The surface that the binder covers on this target, a DUF1492 domain-containing protein from Dialister, is mostly helical and mixes aliphatic and aromatic side chains with charged ones. The binder is a 92-residue minibinder with two helices, and its starting version has no reliably modelled position on the target. Every structure and binding effect described here is computed, and none is measured.

Target sequence: MDSTKDFLEMVYKERKSISLLKRQYEEARKSLHYIKGLDYSRPHVTGGETADLSCKLVAIENEQERYIAALACQLERYTADRQKAAAIISRVSNPVSRAILQCRYIDGMKYEDICETVNYEQAQVMRLRASGLQELADVVT

Starting binder: SDEIEEVADELEDVVDEQITLIEMLARIVSRIMAKKGAGGDDDDDESDEEIEELAELFAKLRKTLDRFKRLLRRLIRILQKLGKDDDDDDDD

The predicted pose of the binder on its target:
């Protein structure tokens, strides 16, 4: 299962949700501006306008909740895949190879920074990385 | 009225921030997809940083949604109170 691809595709497809949110907001913005201009020192509240604004804002809230819930679900799947990778990497027997793989694939470090962290030249870092990956390929089938 | 104006101003600010955050998310996703389409996976450090930036923007978006909800509930209570005051002719 390619959770990263699924996450990116979901965010990409949610462009319609962005356009919908923008339209709903622009309509609500006009109502918010109108409500800010009302004279509340007199009891003449127009129920239709205030009720309409409440409905618009609730619709915005509901769409935002759906959007955020969808993102949270996909981000959690993506994060879980990275955690599985961390568990697998922890089984690499060579401690320097393991550290290099953790720095790169769990911590997201640039190779330049990895070289400084492990105190090896980039050529050696790449060899130890390759050795660690080969060890994992032998274990995982 | 001052309270309504304050809440309405804060709601406008929160929604503006939310739209900005959502647009930033869309731009980052578009950049990531363009890189995958153009060159394949070179283990680019920029991809890992962009994924972290997405998570950070998501956390901000959740925080602004919580603020939106609080402001919305406050505004609804204020508006309901004003409607109740109009109905106070029916004492008891």
């Amino acid at each position: 299962m390619d959770s990263t691809k699924d996450f990116l595709e979901m965010v990409y497809k949610e462009r319609k949700s962005i356009s919908l949110l923008k339209r709903q907001y622009e309509e609500a913005r006009k109502s918010l501006h109108y409500i800010k201009g009302l004279d509340y020192s007199r009891p003449h509240v127009t129920g239709g306008e205030t009720a309409d604004l409440s409905c618009k804002l609730v619709a915005i809230e509901n769409e935002q909740e759906r959007y955020i819930a969808a993102l949270a679900c996909q981000l959690e799947r993506y994060t879980a895949d990275r955690q599985k990778a961390a568990a697998i990497i922890s089984r690499v027997s060579n401690p320097v190879s393991r550290a290099i793989l953790q720095c790169r694939y769990i911590d997201g470090m640039k190779y330049e920074d990895i070289c400084e962290t492990v105190n090896y030249e980039q050529a050696q870092v790449m060899r130890l990385r390759a050795s660690g990956l080969q060890e994992l390929a032998d274990v995982v089938t | 009225s001052d309270e309504i104006e304050e809440v309405a101003d804060e709601l406008e600010d929160v929604v503006d921030e939310q739209i900005t955050l959502i647009e930033m998310l869309a731009r980052i996703v578009s950049r990531i997809m363009a890189k995958k389409g153009a060159g394949g996976d070179d283990d680019d450090d920029e991809s890992d940083e962009e994924i972290e930036e997405l998570a950070e923007l998501f956390a901000k978006l959740r925080k602004t949604l919580d603020r939106f909800k609080r402001l919305l509930r406050r505004l609804i209570r204020i508006l309901q109170k004003l409607g109740k005051d109009d109905d106070d002719d029916d004492d008891d």

## Round 1: V15S

The V15S variant is predicted to lose affinity. The substitution puts a small polar side chain in place of a branched hydrophobic one in the binder's first helix. Neither version docks convincingly, so contacts cannot explain the loss.

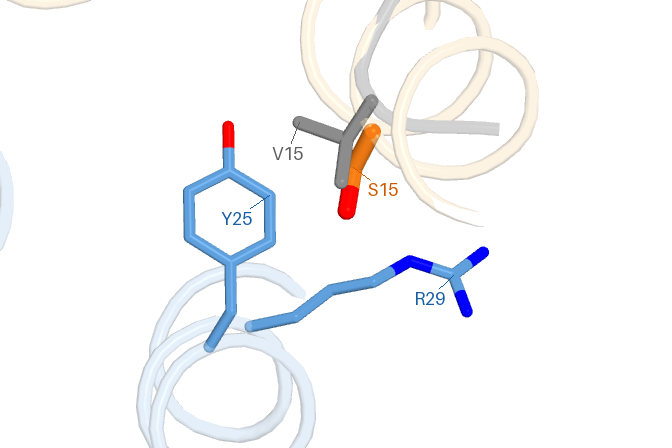
V15S near target Tyr25 and Arg29, with the old side chain in gray, the new one in orange and the target's residues in blue. In every panel, a dashed line is a polar contact in that particular model; a bond that most other predictions lack is treated as absent in the text.

## Round 2: L79T

Introduce L79T and the result is a decline in predicted binding. Threonine gives this second-helix position less hydrophobic surface than leucine, which may matter, but the binder's placement is uncertain both before and after.

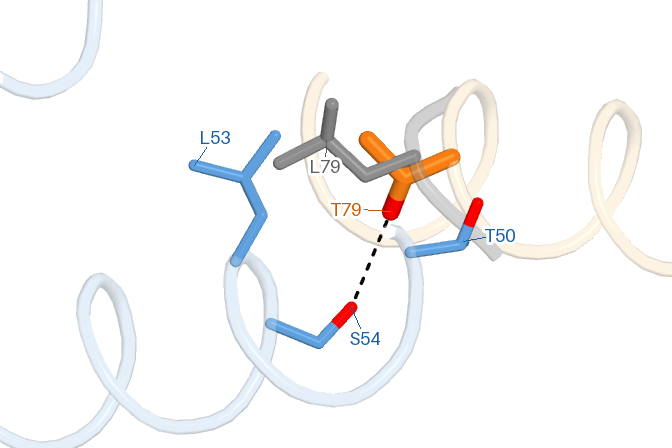
L79T near target Thr50, Leu53 and Ser54.

## Round 3: L79F

After L79F, the binder is expected to hold the target more tightly than the starting design does. A credible complex appears, with the new ring resting against target Thr50 and Leu53. Since threonine fares worse than leucine and phenylalanine better, the site seems to reward hydrophobic bulk. L79F is carried forward.

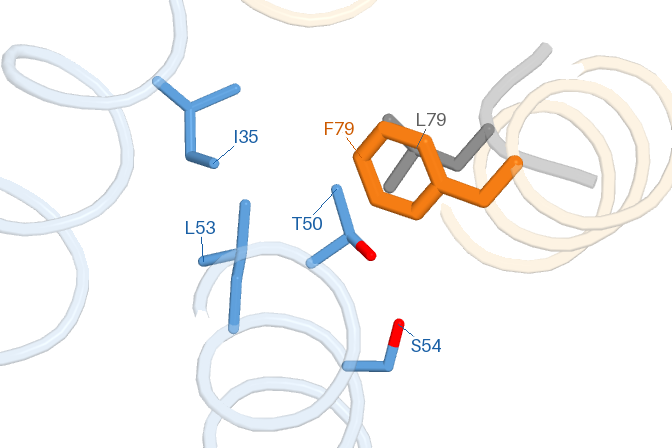
L79F with target Ile35, Thr50, Leu53 and Ser54.

## Round 4: L25A + M33F

With L25A + M33F in place, predicted binding falls sharply. In the best design so far, first-helix Met33 lies against target Tyr12, while binder Leu25 has no consistent partner on the target. The variant no longer docks reliably. A rigid ring may fit poorly where methionine can flex, or trimming the leucine may weaken the binder's own core.

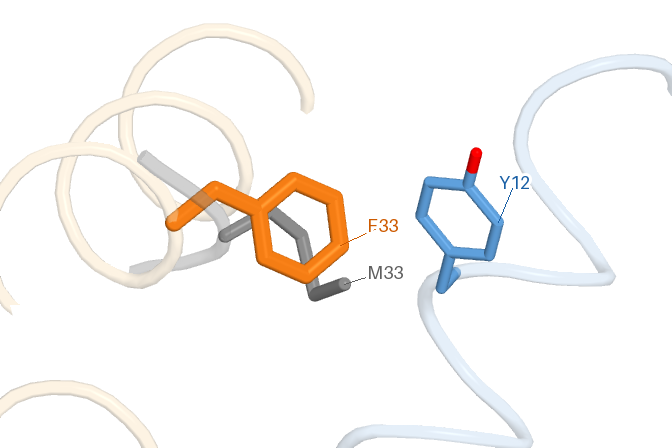
M33F beside target Tyr12, with the variant overlaid on the earlier pose.

## Round 5: D45K + L54Y

Against the best design so far, D45K + L54Y loses on predicted affinity. Both sit in the second helix. Binder Asp45 forms a salt bridge with target Arg104 and touches Lys110, whereas lysine finds no lasting partner. Binder position 54 merely trades a glancing contact with target Phe7 for one with Leu71. Reversing a charge beside basic residues is the likelier cost, though it is not tested alone.

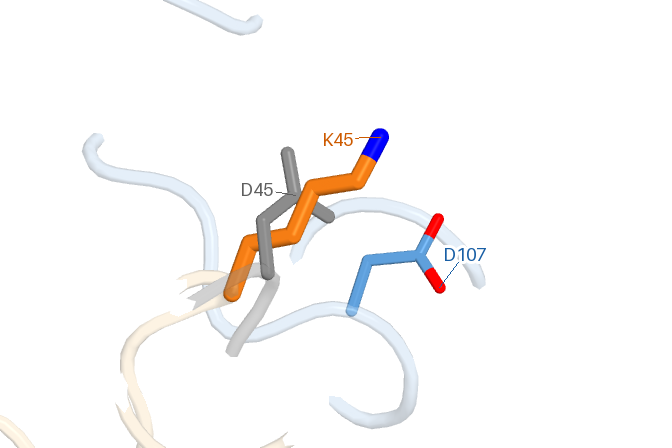
D45K near target Asp107.

## Round 6: D9Q + K69I + L82V

As a result of D9Q + K69I + L82V, computed affinity decreases steeply. The modelled position becomes unreliable. Two salt bridges are removed, from binder Asp9 to target Lys36 and from binder Lys69 to target Glu65, and binder Leu82, which leans on target Tyr40, is shortened. Any of these could contribute.

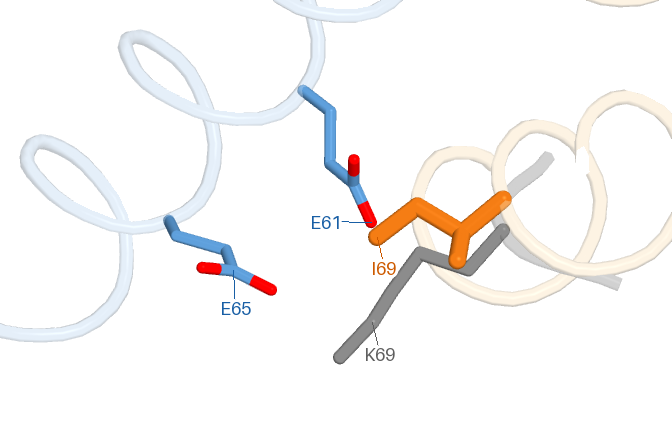
K69I beside target Glu61 and Glu65, with the variant overlaid on the earlier pose.

## Round 7: I4L + L25N

The I4L + L25N variant is predicted to lose much of its affinity. It has no dependable docking position. Binder Ile4 sits against target Tyr40, and leucine changes its shape while keeping it hydrophobic. This is another large loss involving binder Leu25, which hints at a structural role for that residue despite its lack of a steady target contact.

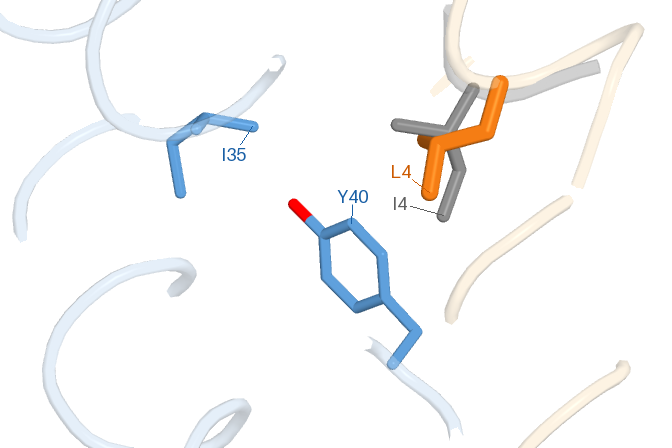
I4L beside target Ile35 and Tyr40, with the variant overlaid on the earlier pose.

## Round 8: L61D + L75T

Introduce L61D + L75T and predicted binding drops a long way. In the second helix, Leu61 rests on target Ile68, and Leu75 grazes target Leu53 and Leu57. Charged and polar replacements are poor matches for those hydrophobic neighbours, which may be why no clear complex remains.

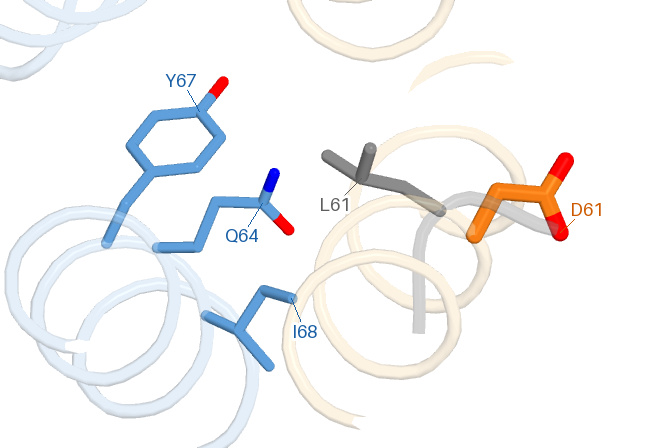
L61D beside target Gln64, Tyr67 and Ile68, with the variant overlaid on the earlier pose.

## Round 9: Q18E + E23S + K69L

After Q18E + E23S + K69L, the modelled grip is far looser than that of the best design so far. The binder's placement is again uncertain. Its Gln18 hydrogen-bonds to target Tyr25 and Gln64, and glutamate lacks the amide donor. Binder Glu23 and Lys69 also give up the charges that pair with target Lys22 and Glu65. The damage cannot be divided among the three.

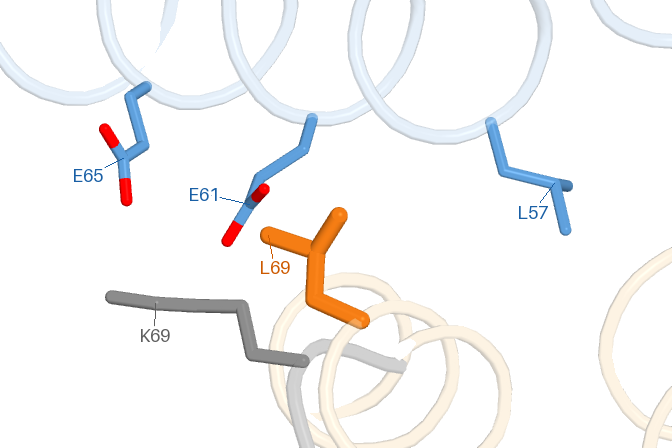
K69L beside target Leu57, Glu61 and Glu65, with the variant overlaid on the earlier pose.

## Round 10: E5K + L11A

With E5K + L11A in place, predicted binding rises greatly. Both sit early in the first helix. Lys5 touches target Lys36, where glutamate had no steady contact, and Ala11 keeps the leucine's contact with target Leu32. The binder shifts: its Ile19 meets target Glu26, and its Leu25 and Val29 meet Leu20, while contacts with target Val11, Ile18 and Gln64 are lost.

Two lysines offer no charge attraction, so a plausible reading is that the smaller alanine lets the helix seat better. Neither substitution is isolated, and both are carried forward.

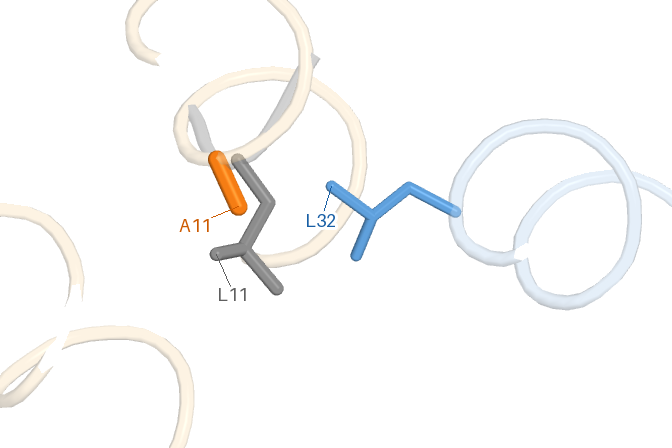
L11A beside target Leu32.

## Round 11: V29S + S30E

Against the best design so far, V29S + S30E loses heavily on predicted affinity. Binder Ser29 drops the valine's contact with target Leu20, and Glu30 only brushes target Arg15. Neighbouring binder residues Leu25, Ile32 and Met33 lose contacts too, although Met33 picks up target Tyr78. This end of the first helix appears to need its hydrophobic face intact.

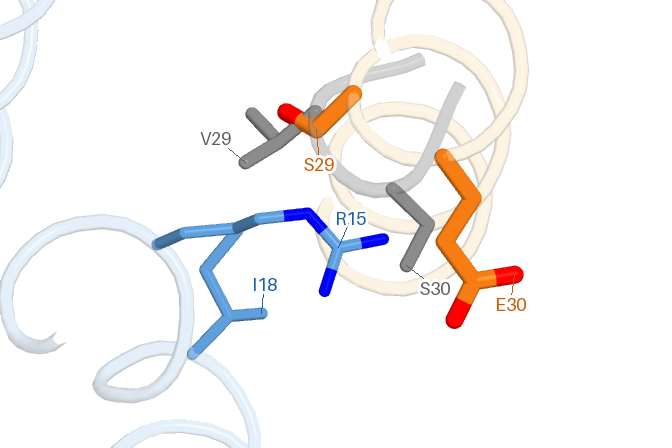
V29S + S30E near target Arg15 and Ile18.

## Round 12: L25E + R62K

As a result of L25E + R62K, predicted affinity decreases sharply. The variant cannot be placed with any certainty. Binder Arg62 only skims target Ile68, Ala72 and Glu76, and lysine preserves its charge. Suspicion therefore falls on putting an acid at binder Leu25, which now lies against target Leu20.

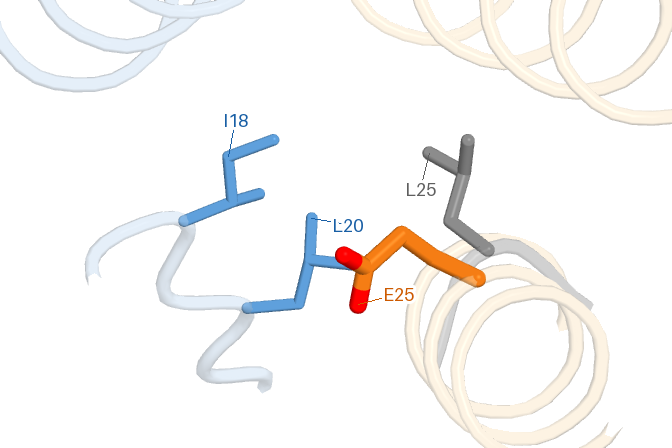
L25E beside target Ile18 and Leu20, with the variant overlaid on the earlier pose.

## Round 13: E12D + I22R + E23D

The E12D + I22R + E23D variant is expected to lose a great deal of affinity. No trustworthy complex emerges. Binder Ile22 nestles among target Lys22, Tyr25 and Tyr67, where arginine would bring extra length and a positive charge next to a lysine. The two aspartates also shorten the binder's reach toward its salt-bridge partners, target Lys36 and Lys22.

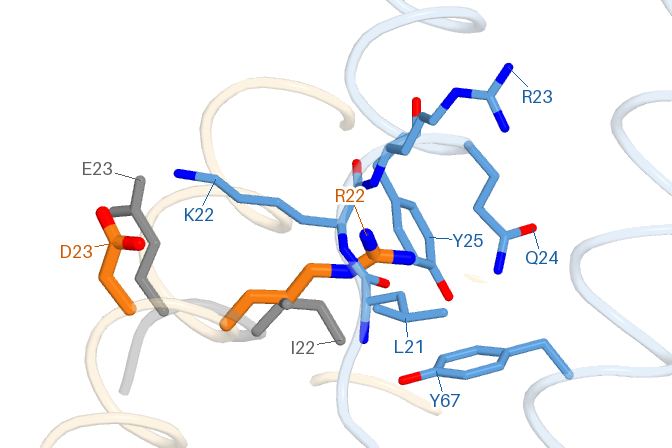
I22R + E23D beside target Leu21, Lys22, Arg23, Gln24, Tyr25 and Tyr67, with the variant overlaid on the earlier pose.

## Round 14: V15T + I76R

Introduce V15T + I76R and there is no real shift in predicted binding. Binder Thr15, shaped much like valine, keeps target Arg29 and exchanges Tyr25 for Ala28. Binder Arg76 retains the contacts with target Ser54 and Leu57, adds Val58 and forms a salt bridge with Glu61. The additions bring no net gain, perhaps because the two substitutions offset each other, and neither is kept.

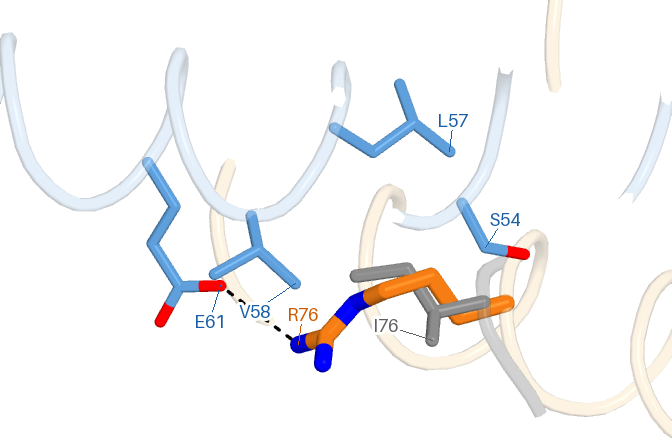
I76R with target Ser54, Leu57, Val58 and Glu61.

## Round 15: D44E + D86R

After D44E + D86R, the binder is predicted to hold on far more loosely than the best design so far. These positions lie at opposite ends of the second helix, and neither aspartate steadily touches the target. Glu44 stays free, while Arg86 reaches target Pro43. The binder moves, regaining target Gln64 but losing first-helix contacts with Leu20 and Arg15. The local contacts do little to explain so large a loss.

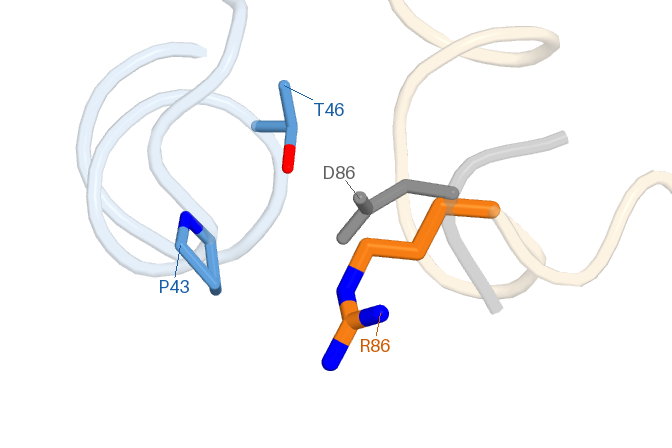
D86R near target Pro43 and Thr46.

## Round 16: K36V + G37S + L72V

With K36V + G37S + L72V in place, computed binding rises. At the end of the first helix, binder Lys36 and Gly37 only graze the target around Met109 and Thr117. In the shifted complex, Val36 settles against target Phe7 and Leu8, and Ser37 lightly touches Leu8. Second-helix Val72 keeps target Leu57 but releases Glu61.

Elsewhere, binder Ile22 regains target Ile18, and binder Glu12 moves from target Arg29 to Leu32 and the backbone of His33. Matching valine to a hydrophobic patch is a reasonable explanation, but the gain belongs to the trio, and all three are carried forward.

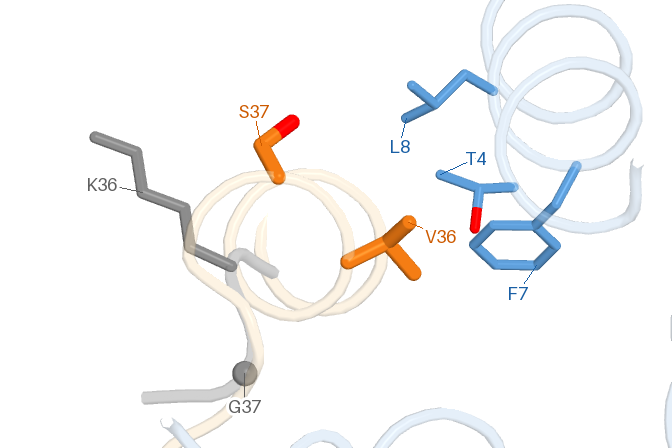
K36V + G37S near target Thr4, Phe7 and Leu8.

## Round 17: E12M + F79L

Against the best design so far, E12M + F79L loses on predicted affinity. Binder Met12 lies along target Arg29, Leu32 and His33, giving up the glutamate's salt bridge to Lys36 and hydrogen bond to the His33 backbone. Binder Leu79 still touches target Tyr40 and Thr50 but no longer reaches Ile35. Either change could be responsible.

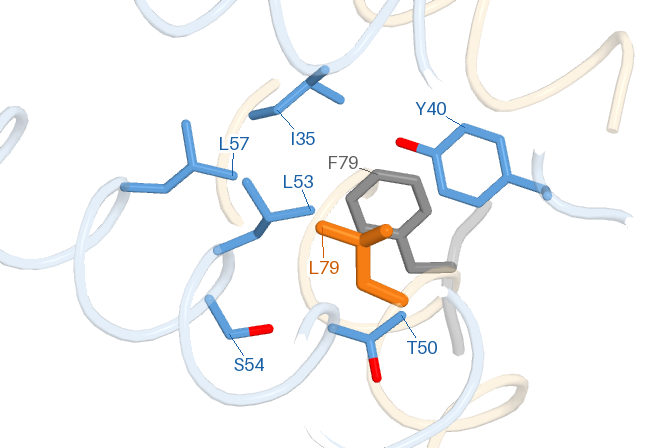
F79L with target Ile35, Tyr40, Thr50, Leu53, Ser54 and Leu57.

## Round 18: E12M

With E12M alone, predicted affinity holds. Methionine makes the same contacts as in the previous round, and binder Asp9 again moves against target Lys36, which may compensate for the lost polar bonds. The previous decline therefore points to F79L, in agreement with round 3. E12M is not kept.

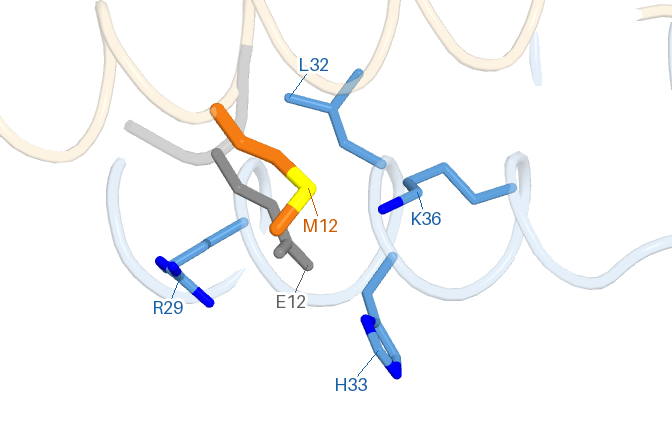
E12M with target Arg29, Leu32, His33 and Lys36.

## What this target wants

The best design overall comes from round 16 and carries E5K + L11A + K36V + G37S + L72V + L79F. It has a confidently modelled interface and is predicted to bind far better than the starting design.

Final binder: SDEIKEVADEAEDVVDEQITLIEMLARIVSRIMAKVSAGGDDDDDESDEEIEELAELFAKLRKTLDRFKRLVRRLIRIFQKLGKDDDDDDDD

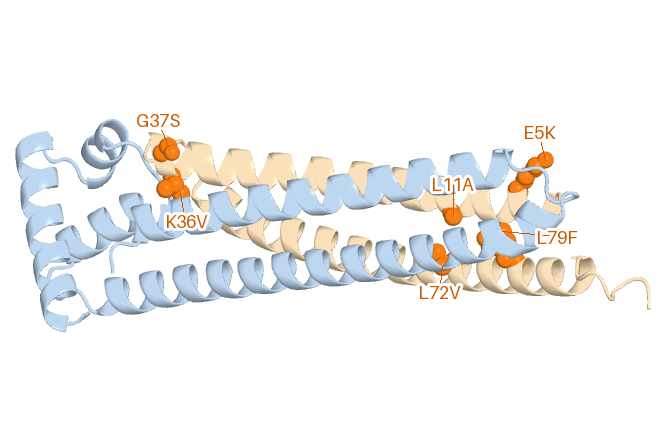
The final complex, with the target in pale blue, the binder in pale orange and the side chains that differ from the start as orange spheres.

The predictions favor a long hydrophobic face across both helices. The best-supported choice is phenylalanine at binder position 79, against target Ile35, Tyr40 and Thr50, with binder Ile4 and Leu82 also touching Tyr40. Along the first helix, the model places a small Ala11 on target Leu32, a branched Val15 on Tyr25 and Ala28, Ile22, Leu25 and Val29 around Ile18, and Val36 on Phe7 and Leu8. In the second, binder Phe58 covers target Leu71 and Leu75, and Phe68 lies against Ala28 and Ile60. Most of these are supported only by grouped substitutions or by the structure itself.

Among the polar residues, the predictions favor keeping binder acids at 9, 16 and 41, opposite target Lys36, Arg29 and Lys110, along with the amide of Gln18 toward target Gln64 and Lys69 toward target Glu65. Binder position 12 accepts either glutamate or methionine.

They disfavor a smaller residue at binder position 79, serine at 15 and, on the evidence of combined substitutions, polar or charged residues at 22, 25, 29 and 61. An added salt bridge need not improve predicted binding, and even positions with no steady target contact deserve care, because changing them can shift the whole binder.